Student: Which surface of the target does this minibinder cover?

Tutor: A patch of loops, helices and a little strand on a TIM barrel protein from unclassified Caldilineaceae. The 69-residue binder meets it with helices 1 and 3. Nothing here is measured in a lab: the structures are computed, and each effect is judged from the predicted interface.

Student: The target is: MESRLDQIRIGNAPCSWGTLEFGSLKDDRISWDTMIDELAEAGYTGTELGDWGFFPTDPHHLAAALAERSLDMTGAYVGTRLEDATQQAEIVEHNLMIARQLRAVADLNHQDHAPFLVIAADNGSDPVRIQNAGRIIPDMELEDDLWPVLGETVNRIAVAARDEAGIASVVHFHAAGWIETPREIDRLLEYVGDHVNLVFDTGHFALGAGRADTVLATMDRLASRIGYVHFKDWSSRLAAEVAEAELDYFQAVAKGVFCELGQGDVDFPAVRDWLLRTGYTGYVTVEQDVVAGLGSPFESAQRNRRYLADIGFVN

The starting binder is: MEMTLEELYDLLAEISDEFFEGGGESHEDYLDMFDERMADLKEGNPFRYYYLKRSFYMMYAIYEVLEEQ

A model of the two together, with the target as the first chain:
């Protein structure tokens, strides 16, 4: 007897191997092919692309490497200055280039799951947003006259990716960017069309809301707009310490505010039940930012995969 | 020809090492050094520039956590 959980596959992403944190540390830097070896060995069946140039950019090379390990390409996170009208055309072309890579790899490997283009605002350029991640107040929100620009950029990316590459788009709300809080998520949905849905990241939602106990109710409320799910945990205890010490977003991550699955406040069994209740199929992607003192990224990825097996995810 | 991501990471490592070996003391000076050294990249490939700025930010944050231990 097959459970409906066997229709949900578990992926991961290069960021869980410290590509942002360790790229410049030669002794800790991981090569792309070692990363996907470890990902497959840990029991994940799919990967996101990571930043352009981490994986091979030749789609035949990348498709063959994934096929050798029985891995699907699941998507690509692309963070850009969505609110900057002067860069809009270049941003659309950049996202389309990446969408074409996703399509080519998926086609070469005959995937039965289409990857998502994951559209995001930049989270490293506004010092007020970086300093105040997890404690955003209305005065820190994107200027009212820039919301239509941001929405237009997202809509143009999504249309180009769909029409020219056959790739569906989702928007990732993300700490330290312009779309972080529940209020900002609702605002985004006022400016983007029905052809653009969300990736719901459980940890980033909890951080932006300042609490994890509204994750499920929000997923229920936004159910028709959720196209993809990221699993990330979040610690309210560490978030309180971050707020008291007035730490910025990158300091918060380094201190472990995004913890291993099961160690924080997100109710993953309830999210699992939501996936079953709504008939969700395809990929859930684990993302685990590297935390000092947790040992190797590989061992952390193994623990996260085991946690998901313990709560019923078999793929 | 454009630098690969790996070559850019090697450059970031060099910049970070110069900062800390030179007795660098403030987060603002660290980021100012990045902005100065990477100005040509910002003009030529802003997507790469903003990604690397986040990586450079994260390097400082990790250093601070390790210093507290």
């Amino acid at each position: 007897m097959e459970s409906r959980l066997d229709q949900i596959r578990i992926g991961n992403a290069p960021c869980s191997w410290g590509t942002l944190e360790f790229g410049s540390l030669k002794d800790d830097r991981i090569s792309w092919d070692t990363m996907i070896d470890e990902l497959a060995e840990a029991g994940y069946t799919g990967t996101e692309l990571g930043d352009w140039g981490f994986f091979p950019t030749d789609p035949h090379h990348l498709a063959a490497a994934l096929a050798e390990r029985s891995l699907d390409m699941t998507g690509a996170y692309v963070g850009t200055r969505l609110e900057d009208a002067t860069q809009q055309a270049e941003i659309v072309e950049h996202n389309l280039m990446i969408a074409r890579q996703l399509r080519a790899v998926a086609d070469l490997n005959h995937q039965d799951h289409a990857p998502f283009l994951v559209i995001a605002a930049d989270n490293g350029s506004d010092p007020v947003r970086i300093q105040n991640a997890g404690r955003i107040i209305p005065d820190m929100e994107l200027e009212d006259d820039l919301w239509p620009v941001l929405g237009e950029t997202v809509n143009r990316i999504a249309v180009a990716a769909r029409d020219e590459a056959g790739i569906a788009s989702v928007v990732h709300f993300h700490a330290a960017g312009w779309i972080e809080t529940p209020r900002e998520i609702d605002r985004l949905l006022e400016y983007v069309g029905d052809h653009v849905n969300l990736v719901f990241d459980t940890g980033h939602f909890a951080l932006g809301a300042g609490r994890a106990d509204t994750v499920l109710a929000t997923m229920d409320r936004l159910a028709s707009r959720i196209g993809y799910v990221h699993f990330k945990d979040w610690s309210s205890r560490l978030a309180a310490e971050v707020a008291e010490a007035e730490l910025d977003y990158f300091q918060a991550v380094a201190k472990g505010v995004f913890c291993e699955l099961g160690q924080g406040d997100v109710d993953f069994p309830a999210v699992r039940d939501w996936l079953l209740r709504t008939g969700y199929t395809g990929y859930v992607t684990v993302e685990q930012d590297v935390v000092a003192g947790l040992g190797s990224p590989f061992e952390s990825a193994q623990r996260n995969r085991r946690y998901l097996a313990d709560i019923g995810f078999v793929n | 020809m454009e630098m690969t991501l790996e070559e850019l990471y090697d450059l970031l490592a060099e910049i970070s090492d110069e900062f800390f070996e030179g007795g660098g003391e403030s987060h603002e000076d660290y980021l100012d050094m990045f902005d100065e050294r990477m100005a040509d990249l910002k003009e030529g490939n802003p997507f790469r520039y903003y990604y690397l700025k986040r990586s450079f930010y994260m390097m400082y944050a990790i250093y601070e956590v390790l210093e507290e231990q």

Each candidate makes one swap in the running best. What does R54V do?

Tutor: It is predicted to weaken binding greatly. In helix 3, R54 hydrogen-bonds to the target's N123 and rests against N123, G124 and F250. Valine probably lacks the reach and polarity for this, though it yields no reliable complex to inspect.

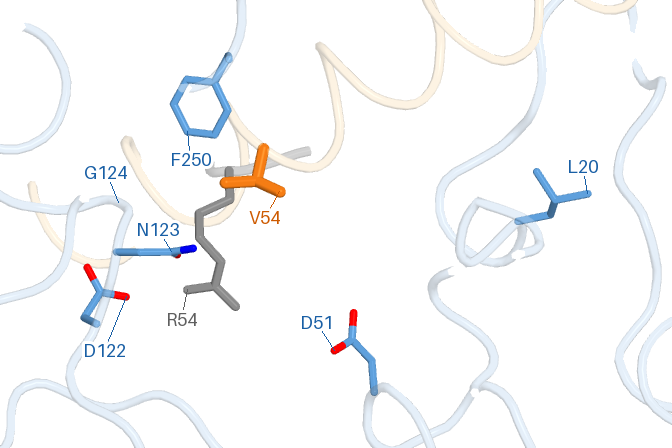
R54V is shown with the old side chain gray, the new one orange and target residues, including N123, G124 and F250, blue. Here and below, any dashes link polar atoms that lie close in one sampled model; the discussion ignores those that don't recur across predictions.

Student: And A61R?

Tutor: Predicted binding falls sharply. A61, on helix 3, nestles against the target's F250 and Q251. With arginine the binder's placement becomes uncertain, perhaps because there is room for little more than a methyl group.

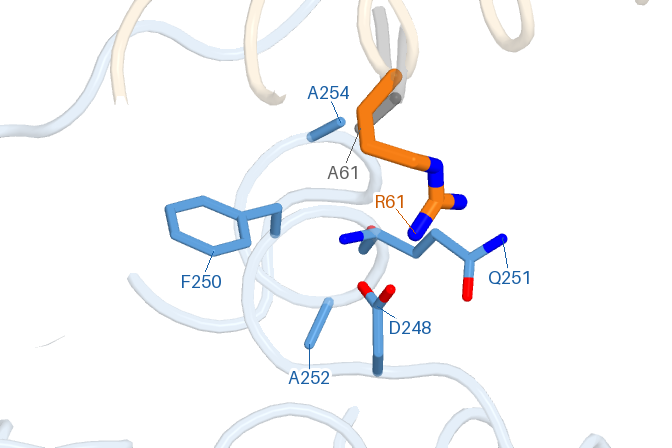
A61R is laid onto the earlier design's pose beside target residues F250 and Q251.

Student: What about E6S, in helix 1?

Tutor: Binding is predicted to stay about the same. E6 forms a salt bridge with the target's R29, which serine only grazes. Elsewhere, binder I62 gains contact with target F22, while binder Y50 loses its hydrogen bond to target R81. The bridge may be dispensable because the binder's D10 also pairs with R29. The swap is not kept.

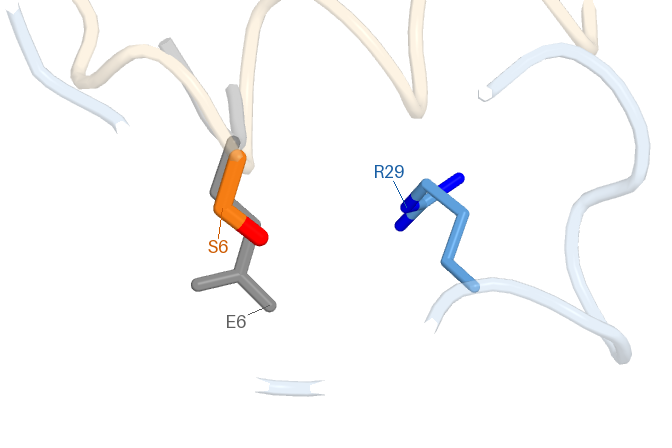
E6S is shown with the target's R29.

Student: Back on helix 3, how does S55F fare?

Tutor: It is predicted to weaken binding severely. S55 touches the target's L20 and hydrogen-bonds to its backbone. Phenylalanine cannot make that bond and may crowd the site, but no dependable arrangement emerges to confirm it.

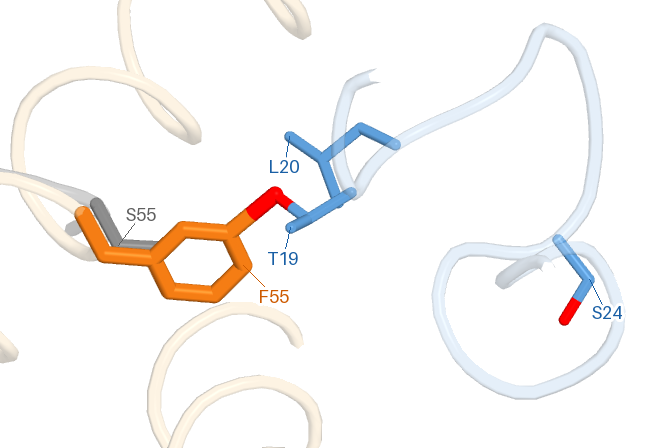
S55F appears beside target residues T19, L20 and S24.

Student: And S55M?

Tutor: This too is predicted to weaken binding, though less drastically. Methionine still touches target L20 but loses the hydrogen bond. Again binder I62 picks up target F22, and binder Y50 loses its bond to target R81. Both swaps suggest a preference for something small and polar, with flexible methionine easier to accommodate than a ring.

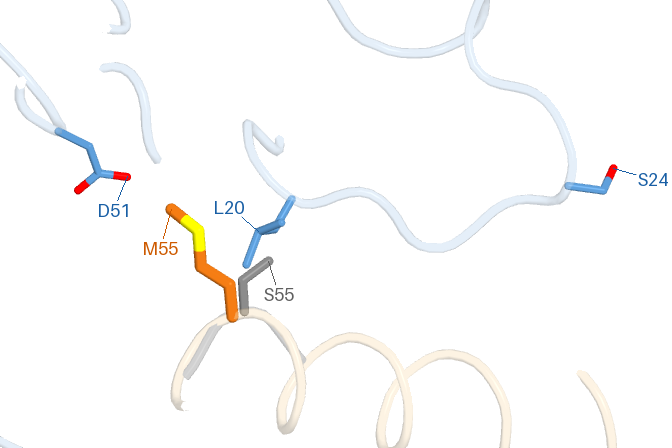
S55M appears beside target residues L20, S24 and D51.

Student: What happens with M59Y?

Tutor: Much weaker binding is expected. M59, on helix 3, lies against the target's S24, and the tyrosine candidate cannot be placed with confidence. A rigid ring may fit poorly, but that contact alone hardly explains so large a loss.

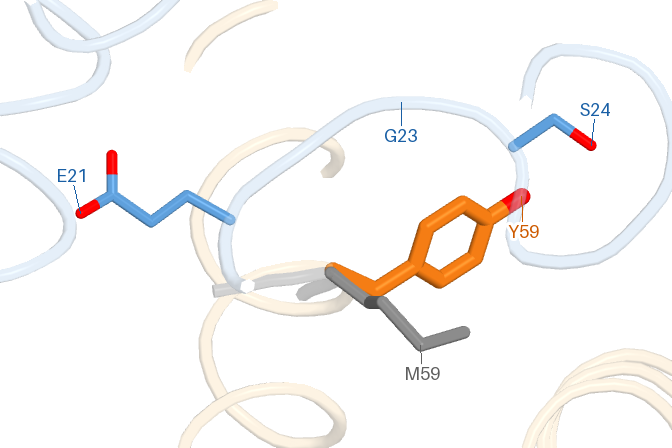
M59Y is drawn with target residues E21, G23 and S24.

Student: And next door, M58W?

Tutor: It is predicted to weaken binding. M58 fits among the target's L20, E21, F250, V253 and A254. Tryptophan retains all but L20, so this mostly nonpolar patch may prefer a chain that can bend to its shape.

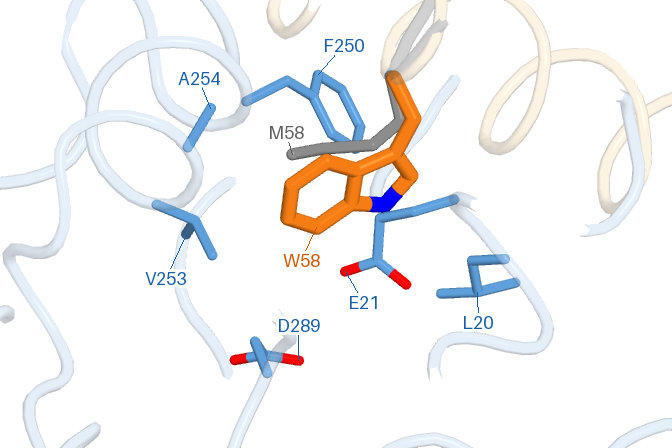
M58W is drawn with target residues L20, E21, F250, V253 and A254.

Student: How about F47W?

Tutor: The prediction is a large loss of binding. F47, early in helix 3, sits against the target's T80, E90, I91 and H94. Tryptophan leaves no trustworthy complex, possibly because its larger ring system overfills that space.

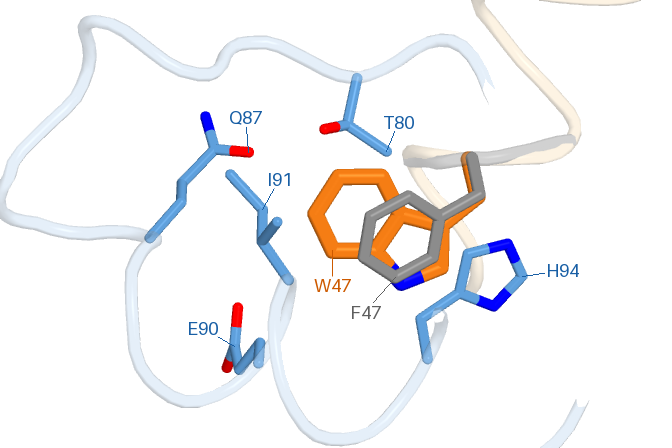
F47W is shown among target residues T80, E90, I91 and H94.

Student: What does Y50D do?

Tutor: It is predicted to strengthen binding. Y50, on helix 3, leans on the target's R81 and hydrogen-bonds to it. Aspartate makes a salt bridge instead, which apparently outweighs having the target's negative D122 nearby. This candidate becomes the running best.

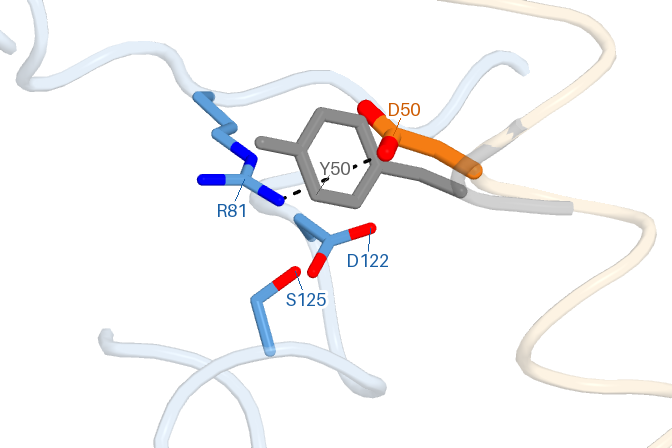
Y50D is shown with target residues R81, D122 and S125.

Student: On that background, what about A61P?

Tutor: Binding is predicted to weaken greatly. Alanine's fit against target F250 and Q251 gives way to an uncertain placement. Proline lacks the backbone NH that a helix needs, so it may distort helix 3. Taken with A61R, this suggests the position needs both small size and helical character.

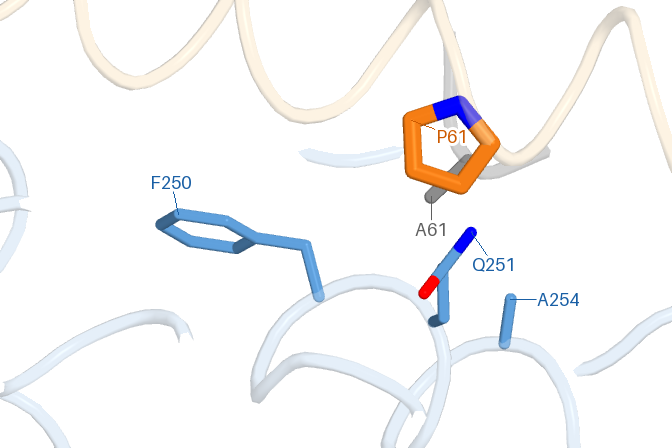
A61P appears with target residues F250, Q251 and A254.

Student: And V65L?

Tutor: Predicted binding hardly moves. Late in helix 3, either side chain touches the target's A254, so the extra carbon seems to add little. Valine stays.

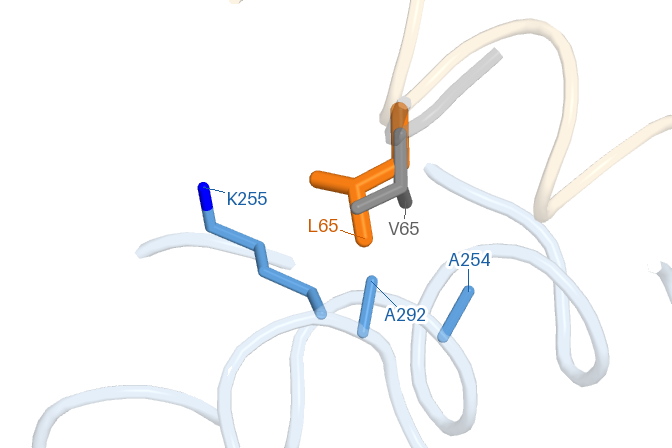
V65L appears with target residues A254, K255 and A292.

Student: How does Y57L fare?

Tutor: Stronger binding is predicted. In the running best, Y57 on helix 3 contacts the target's I130, D248 and F250 and hydrogen-bonds to D248. Leucine settles against G124 and F250, while binder R54 loses contact with F250. A compact nonpolar chain may fit better, though the contacts do not clearly explain the gain. Y50D+Y57L is carried forward.

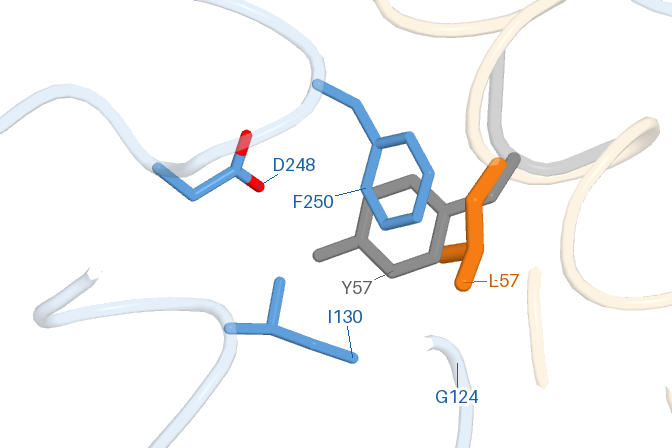
Y57L is drawn with target residues G124, I130, D248 and F250.

Student: What about Y51E?

Tutor: It is predicted to strengthen binding. The binder's Y51, on helix 3, touches the target's D51 and hydrogen-bonds to the backbone of target W52. Glutamate gives up that bond and brings a like charge near D51, while binder I62 loses contact with target F22. These changes look unfavorable and leave the gain unexplained. The swap joins the running best.

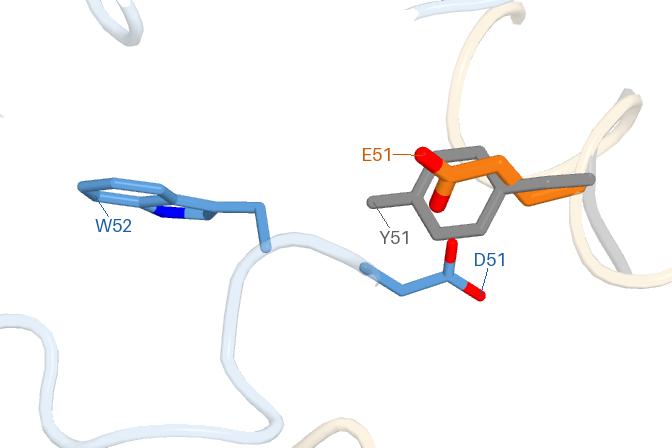
The binder's Y51E is drawn with the target's D51 and W52.

Student: And H27K, in helix 2?

Tutor: Binding is expected to be essentially unchanged. Histidine scarcely reaches the target's D248, whereas lysine forms a salt bridge with it. Such a pair may gain little over contact with water, and the swap is left out.

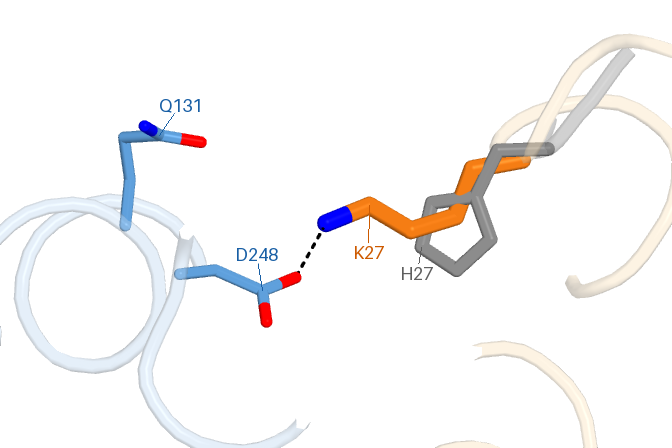
H27K is shown with target residues Q131 and D248.

Student: Which candidate ranks highest overall?

Tutor: Y50D+Y51E+Y57L, with a confidently modelled interface and far stronger predicted binding than the start. Its sequence is: MEMTLEELYDLLAEISDEFFEGGGESHEDYLDMFDERMADLKEGNPFRYDELKRSFLMMYAIYEVLEEQ

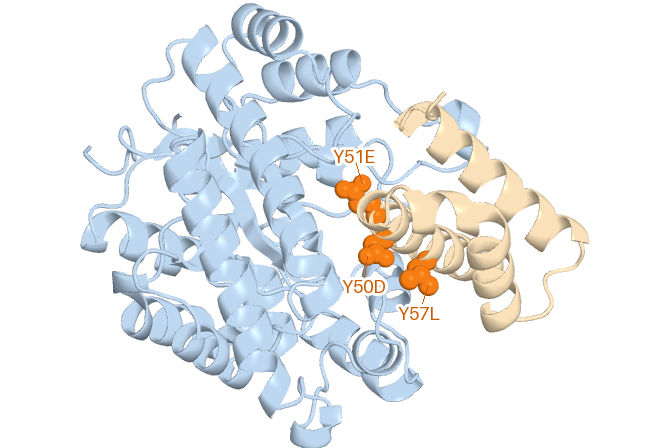
The whole final complex shows the target in pale blue and the binder in pale orange, with the side chains of Y50D+Y51E+Y57L as orange spheres.

Student: So what does this target want from a binder?

Tutor: The predictions favor an interface carried largely by helix 3. Its nonpolar contacts come from F47 against target I91 and H94, and from L57, flexible M58 and small A61 around target F250. For charge, they favor D50 facing target R81, and R54, which in the final design pairs with target D122. They also prefer glutamate to tyrosine at binder position 51, for unclear reasons, and support keeping small, polar S55 and flexible M59, although those contact the target in the starting model and not the final one. Helix 1 adds L5 against target G53 and F54, and acidic residues beside target R29.

They disfavor bulkier side chains at binder positions 47, 55, 58, 59 and 61, valine at 54 and proline at 61. Salt bridges need judging individually: the one to target R81 accompanies a predicted gain, while losing one at binder position 6 or adding one at 27 makes little difference.